A nanobody against a plasmid stabilization system protein

The starting design was a nanobody that lay with its three binding loops, the CDRs, and part of its framework against a plasmid stabilization system protein from candidate phyla bacteria.

Target sequence: MKIVESHKFRKSFNSLDISVKRKTQKQFNLFLQNVFHPSLNTEKLEPKNKNIWSFRIDKNFRVIFTFTDKEKIYILDIGPHNIYKKIK

Starting nanobody: QVQLQESGGGVVGPGGSLRLACAFSGRTSSIAQMAWFRQTPGEERDFVAAISLSSGRKSYGDFVEGRFTITRDNAKNTVNLQMNFLKPEDTADYYCAALDIPNSDNAELYWGQGTQVTVSS

Backbone model:
């Protein structure tokens, strides 16, 4: 599994506290090893036709992404648990 | 569409073994990963094991502790879970899941109906 990062994700990530950045790196490593890792709570977001997924960094932060193929994901953003309300 | 059917559940004594099978059919060429989960009444589903259909990489939940093995039979389109040294705590409904990625717009997680495993003390 390979990860491609959006420009928006890079800006959001760079603005995070160092502790959240470290947790994010840890969760990416878990995701690359196992999409179903229990700490990720990987889920497809509503509405399902948007094909947007999320996984958890901690109780406060989530990553939102899409699957582009069987071996690649595209990271849309990182932010608070309500970040999907900002997606059109 | 992907269809999943679990089998192989049953009743076994502590320390016993069971082999679960998940047959998958329909559009199978776009399945990226297969997994097993388990659930007890009133609880959320717990991750048991997963296998990547492209790389063959396997992953297990911590509670497995080397007791379970996930394998794929490409000829039969099945994924199996060999469960050894079963404990009463392993009693649950076991569900097969498939992560299907036919294209960037249609990724979906499909679930089977489950098969009951009971480990009686």
């Amino acid at each position: 599994m390979k990860i491609v990062e959006s420009h928006k994700f890079r800006k959001s990530f760079n603005s995070l506290d160092i502790s959240v950045k470290r947790k994010t790196q840890k969760q990416f490593n878990l995701f690359l090893q196992n999409v179903f890792h229990p700490s990720l709570n990987t889920e497809k977001l509503e509405p399902k036709n948007k094909n947007i997924w999320s996984f958890r960094i901690d109780k406060n932060f989530r990553v939102i992404f899409t699957f582009t193929d069987k071996e690649k994901i595209y990271i849309l953003d990182i932010g608070p648990h309500n970040i999907y309300k900002k997606i059109k | 569409q992907v269809q999943l059917q679990e089998s192989g559940g049953g009743v076994v004594g502590p320390g016993g073994s069971l082999r679960l099978a998940c047959a998958f059919s329909g559009r199978t060429s776009s399945i990226a990963q297969m997994a097993w989960f388990r659930q007890t009444p009133g609880e959320e589903r717990d991750f048991v094991a997963a296998i990547s259909l492209s790389s063959g990489r396997k992953s297990y939940g911590d509670f497995v502790e080397g007791r379970f093995t996930i394998t794929r039979d490409n000829a039969k389109n099945t994924v199996n879970l060999q469960m050894n040294f079963l404990k009463p705590e392993d009693t649950a409904d076991y569900y097969c899941a498939a992560l299907d990625i036919p294209n960037s717009d249609n990724a979906e997680l499909y679930w089977g109906q489950g098969t009951q495993v009971t480990v009686s003390s």

Residues are numbered sequentially along each chain, without an antibody numbering scheme. All structures and binding changes came from computational prediction, and none was measured in the laboratory.

The binder's A35, F37, F47 and L109 gathered around the target's F36. CDR3 covered the target's W53, F67 and the stretch from T68 to K70, and formed a salt bridge with its K44. CDR1 also met the target's K70, while CDR2 reached its L32 to N34 and E71. Each trial was made on, and compared with, the best design so far, called the reference.

In the first trial, the binder with L to W at position 109 was predicted to bind far less avidly than the reference. This CDR3 leucine had rested against the target's F36, and the variant could not be placed on the target with confidence. The much larger indole ring probably did not fit there.

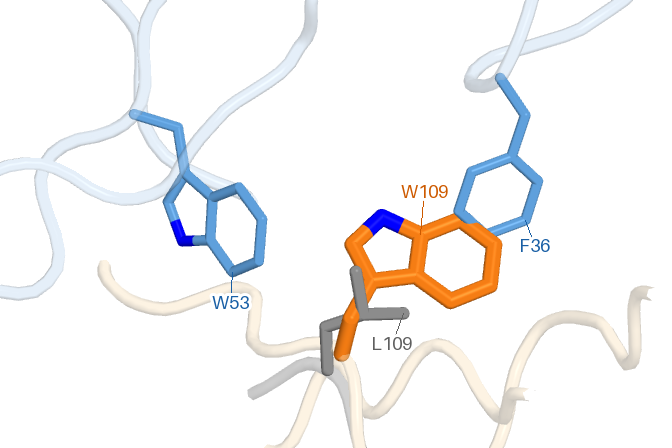
L to W at binder position 109, laid onto the earlier pose near target F36 and W53, with the old side chain gray, the new one orange and target residues blue. Only one of the repeated predictions is pictured each time, with dashes for its possible hydrogen bonds; the text counts only contacts that most of the models share.

With D to Y at position 105, in CDR3, predicted binding stayed about level. Aspartate and tyrosine alike only grazed the target's N51, so neither the charge nor the ring seemed to have much to act on.

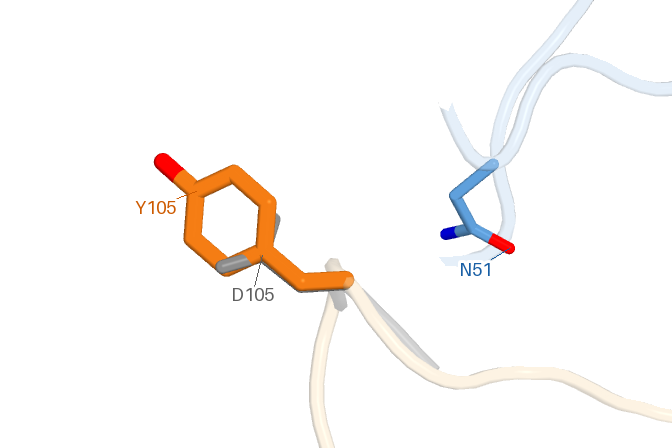
D to Y at binder position 105, beside target N51.

The variant with E to Q at position 108 reduced predicted binding. The CDR3 glutamate had formed the salt bridge with the target's K44, and without it no reliable pose emerged. Glutamine has nearly the same shape but is neutral, which suggested that the charge mattered.

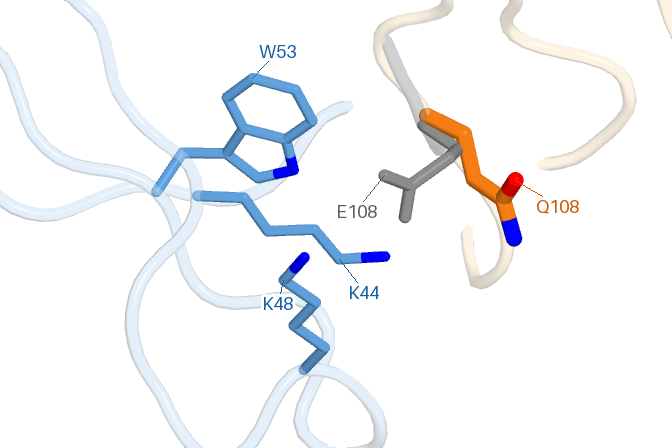
E to Q at binder position 108, with target K44, K48 and W53.

When the binder took on L to I at position 109, its predicted engagement was enhanced. Isoleucine kept the contact with the target's F36 and added its W53. The binder's Q33 and A50 also settled against F36, and that glutamine hydrogen-bonded to the target's V35 backbone, although binder F47 lost target N34 and binder L99 lost target W53. A side chain of the same size, branched nearer the backbone, apparently fitted these aromatic rings better. This design became the reference.

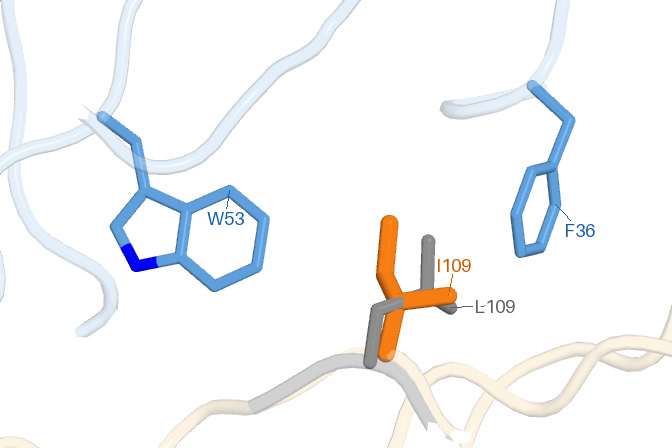
L to I at binder position 109, with target F36 and W53.

The binder with R to H at position 57 was expected to bind about as avidly as the reference. Both side chains lay against the target's Q33, suggesting that this CDR2 contact did not need arginine's length or charge.

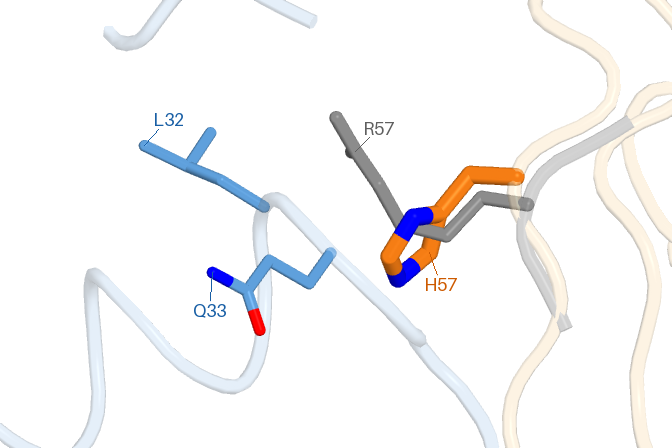
R to H at binder position 57, with target L32 and Q33.

With S to L at position 104, in CDR3, predicted binding went down. Leucine touched the target's T68 as serine had, while binder F47 regained target N34 and binder A50 left target F36. These shifts did not clearly explain the loss, though a greasy side chain may have suited this polar spot poorly.

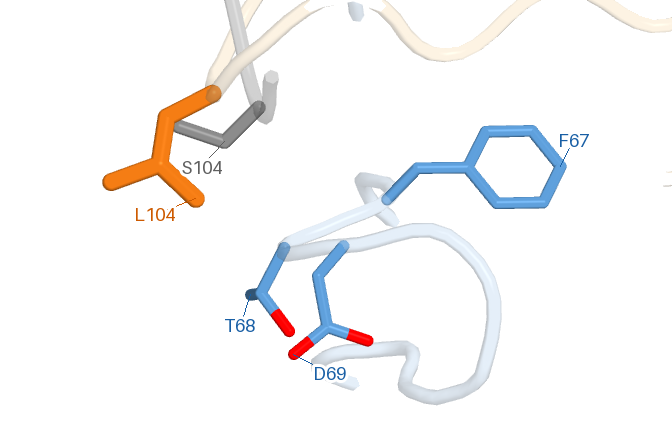
S to L at binder position 104, with target F67, T68 and D69.

The variant with L to Q at position 99 sharply reduced predicted binding. In the reference, this CDR3 leucine nestled among the target's V35, F36 and F67. With glutamine, the complex had no dependable arrangement, plausibly because an amide is costly to bury among side chains that offer it no hydrogen bonds.

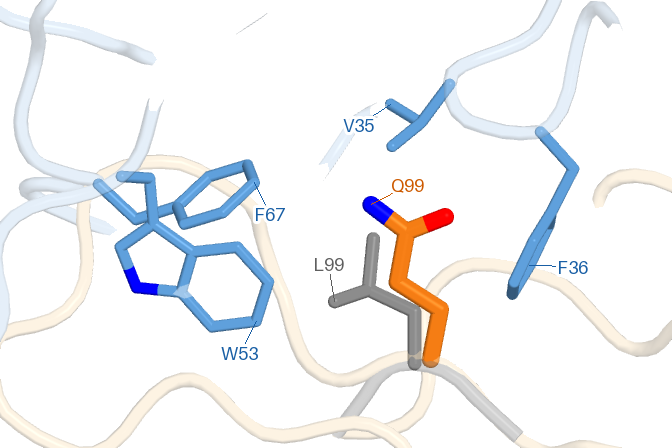
L to Q at binder position 99, laid onto the earlier pose among target V35, F36, W53 and F67.

When the binder took on S to N at position 104, its predicted engagement was greatly enhanced. Simple contact with the target's T68 gave way to a hydrogen bond between the two backbones. Nearby, the binder's N106 gained hydrogen bonds to the target's K44 and K48 backbone and met its N51, while binder A50 and A97 left target F36. Since the bond to T68 used the main chain, asparagine probably acted by favoring a loop shape that aligned several polar groups. This design became the reference.

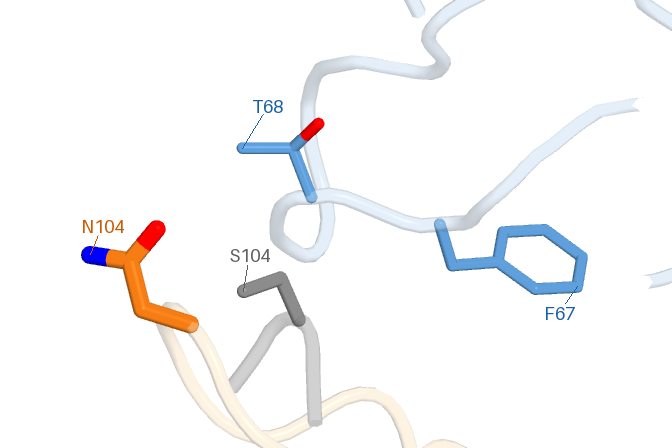
S to N at binder position 104, with target F67 and T68.

The binder with both R to S at position 57 and I to V at position 101 was predicted to bind less avidly than the reference. Serine scarcely reached the target's Q33, whereas valine, in CDR3, kept isoleucine's contacts with its F67, D69 and K70. The binder's S54 gained a hydrogen bond to target E71, but its N106 lost those to target K44 and K48. This trial alone could not assign the loss to either substitution.

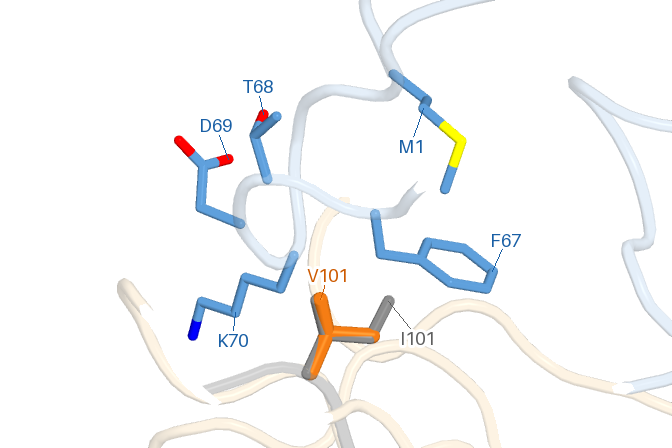
I to V at binder position 101, with target F67, D69 and K70 among the residues drawn.

With A to G at position 35, in CDR1, predicted binding held roughly steady. Removing the methyl group nearly ended this residue's contact with the target's F36, and binder Q33 lost its bond to the target's V35 backbone. The binder's A97 came against F36, perhaps compensating.

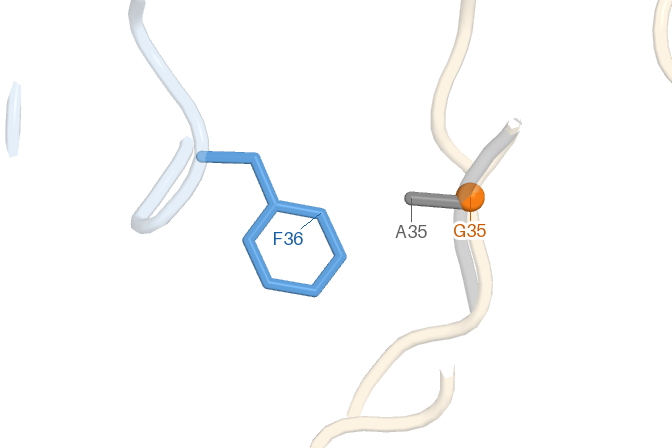
A to G at binder position 35, beside target F36.

The variant with I to Y at position 101 cut predicted binding severely. Isoleucine had fitted against the target's F67, D69 and K70, but tyrosine yielded no trustworthy pose. Its long, rigid ring was probably too much for that space.

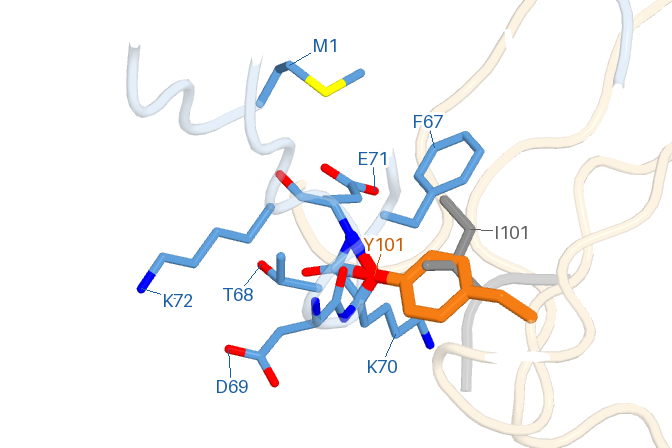
I to Y at binder position 101, with target M1 and F67 through K72.

When the binder took on A to Y at position 50 and I to S at position 109, its predicted engagement was heavily impaired. The CDR2 alanine had only brushed the target's N34 and F36, while the isoleucine had lain against its F36 and W53. The variant's placement was uncertain. Crowding by tyrosine, loss of nonpolar surface with serine, or both could have been responsible.

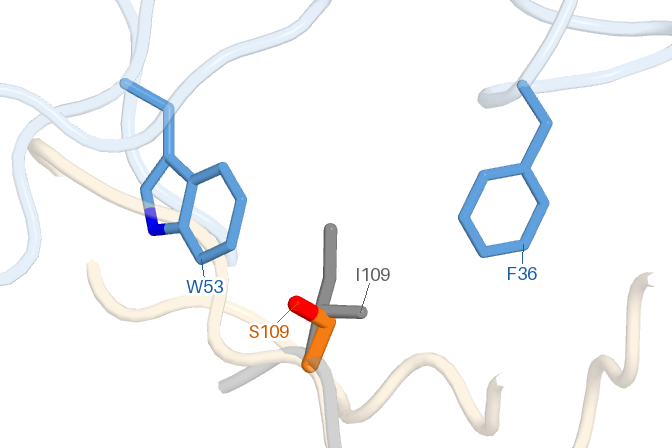
I to S at binder position 109, laid onto the earlier pose near target F36 and W53.

The binder with L to I at position 99 and D to L at position 105 was expected to bind far less avidly than the reference. L99 had contacted the target's V35, F36 and F67, and D105 had by now formed a hydrogen bond through its backbone to target N51. No convincing pose remained. Altered branching may have spoiled the fit at 99, but the substitution at 105 could also have disturbed the loop.

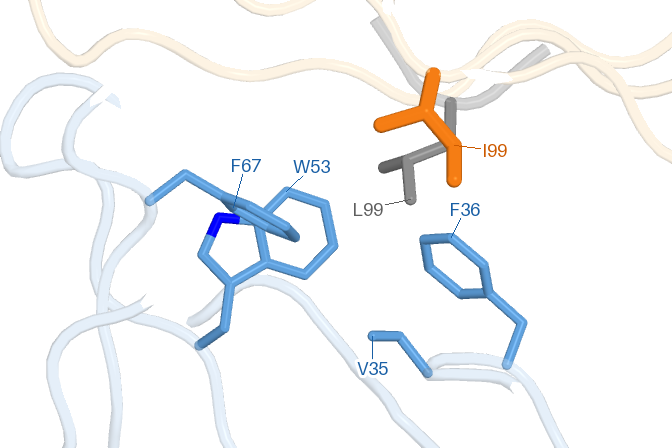
L to I at binder position 99, with target V35, F36, W53 and F67.

With R to S at position 57 alone, predicted binding was about unchanged. Serine gave up the contact with the target's Q33, while binder F47 met target N34 and binder A97 met target F36. The earlier loss with the pair therefore pointed to valine at 101, alone or in combination, perhaps because it filled that site less completely.

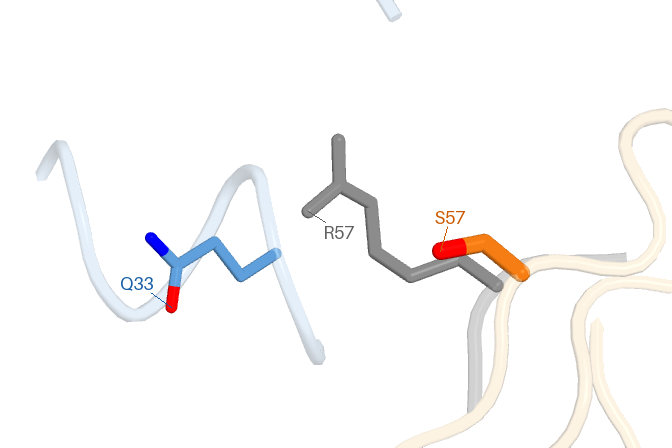
R to S at binder position 57, near target Q33.

The variant with R to K at position 57 did essentially nothing to predicted binding. Lysine retained the positive charge but made no lasting contact with the target, again suggesting that arginine's contact with target Q33 contributed little.

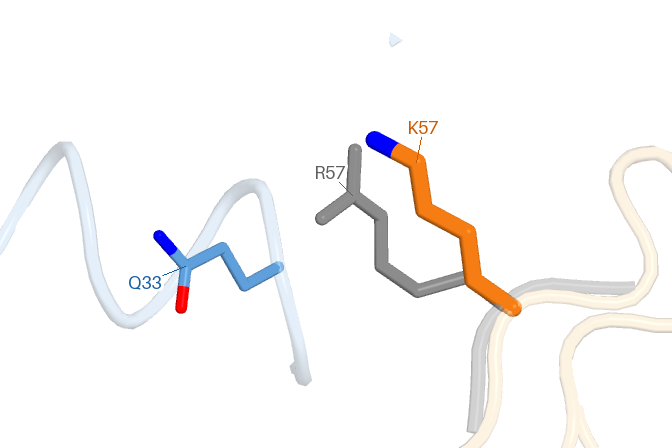
R to K at binder position 57, near target Q33.

When the binder took on I to R at position 101 and I to M at position 109, its predicted engagement was badly impaired. The isoleucines had covered the target's F67, D69 and K70 on one side and its F36 and W53 on the other, and the variant found no assured position. Arginine would bring bulk and a like charge toward target K70, and methionine is more flexible than isoleucine, but their effects could not be separated.

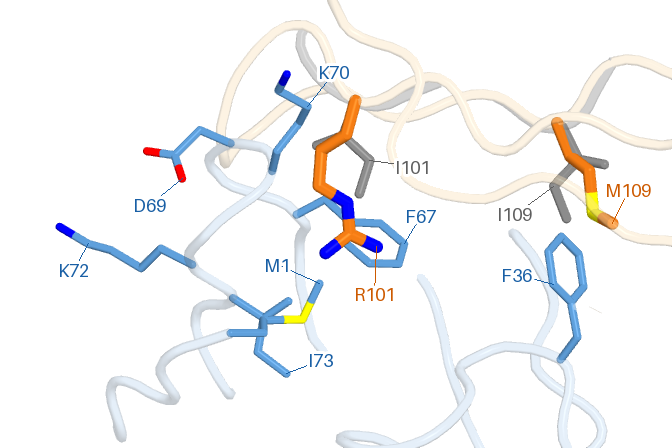
I to R at binder position 101 and I to M at 109, laid onto the earlier pose, with target F36, F67, D69 and K70 among the residues drawn.

The binder with N to W at position 106 and E to A at position 108 was predicted to bind far less avidly than the reference. Tryptophan still touched the target's N51 but lacked asparagine's hydrogen bonds to its K44 and K48. Alanine lost the salt bridge to K44 and only skimmed target W53. The backbone bonds from binder N104 and D105 disappeared too. Gains elsewhere, at target F36 and N34, apparently could not offset the loss of this polar network.

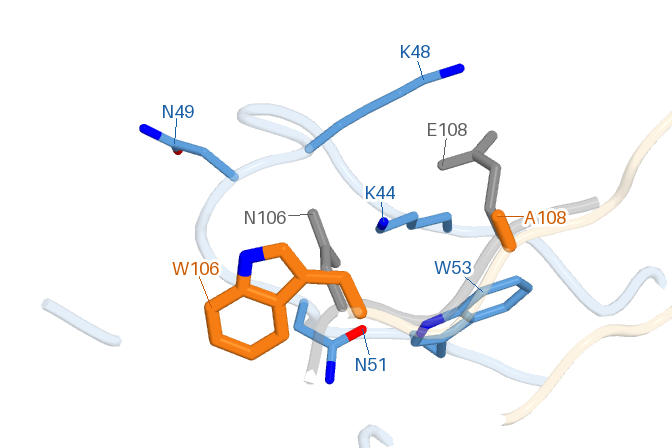
N to W at binder position 106 and E to A at 108, with target K44, K48, N49, N51 and W53.

With I to V at position 31, in CDR1, predicted binding stayed much the same. Either residue hardly touched the target's K70, so trimming a methyl group seemed to cost little. The binder's A97 gained contact with target F36, without evident benefit.

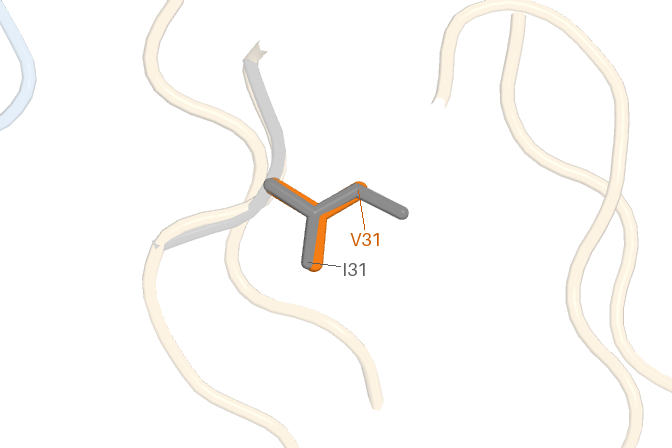
I to V at binder position 31, with no target residue near enough to draw.

The variant with Q to F at position 33 and S to R at position 52 improved predicted binding. In CDR1, phenylalanine gave up glutamine's hydrogen bond to the target's V35 backbone and lay against its M1, V35 and F36. In CDR2, where serine had made no stable contact, arginine reached the target's M1, hydrogen-bonded to its K70 backbone and formed a salt bridge with its E71. Binder F47, A50 and S59 also gained contacts, while I109 left target F36. Both new side chains appeared to complement their surroundings, but neither was tested alone. This design became the reference.

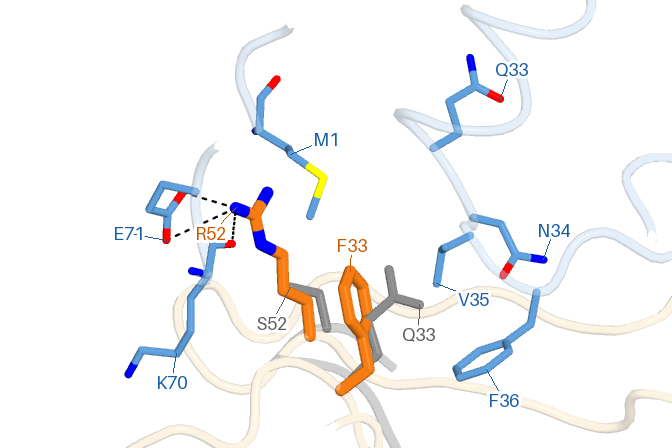
Q to F at binder position 33 and S to R at 52, with target M1, V35, F36, K70 and E71 among the residues drawn.

That design was the best overall, carrying F33, R52, N104 and I109. Its modelled interface was confident, and it was predicted to bind far better than the starting nanobody.

Final nanobody: QVQLQESGGGVVGPGGSLRLACAFSGRTSSIAFMAWFRQTPGEERDFVAAIRLSSGRKSYGDFVEGRFTITRDNAKNTVNLQMNFLKPEDTADYYCAALDIPNNDNAEIYWGQGTQVTVSS

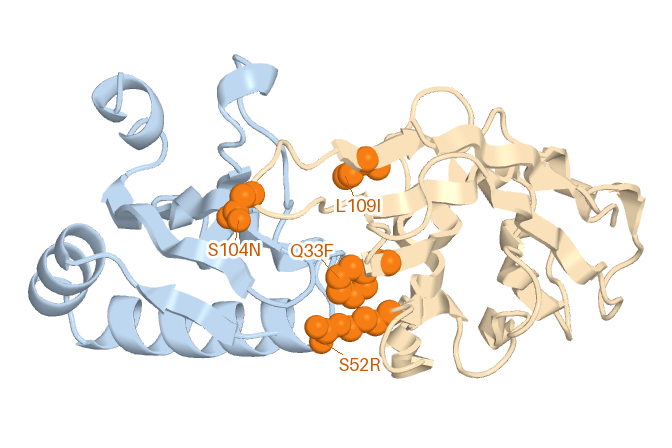
The whole final complex, with the target pale blue, the binder pale orange and side chains that differ from the start as orange spheres.

For this target, the predictions favored closely fitted nonpolar side chains over its V35, F36, W53 and F67. On the binder, that meant leucine at 99 and isoleucine at 101 and 109, with the framework's F37 and F47 beside target F36. Tryptophan at 109, tyrosine at 101 and glutamine at 99 were strongly disfavored, and even conservative substitutions in this region called for caution.

Around that core, the predictions favored polar partners: an acid at binder position 108 for target K44, asparagine at 104 for a loop that paired with the T68 backbone, and N106 bonding to K44 and K48. Neutralizing 108 or placing leucine at 104 was best avoided. Phenylalanine at 33 and arginine at 52 were favored as a pair, extending the interface to target M1 and adding a salt bridge to E71. Binder positions 31, 35, 57 and 105 tolerated the single substitutions tried, but offered no predicted gain.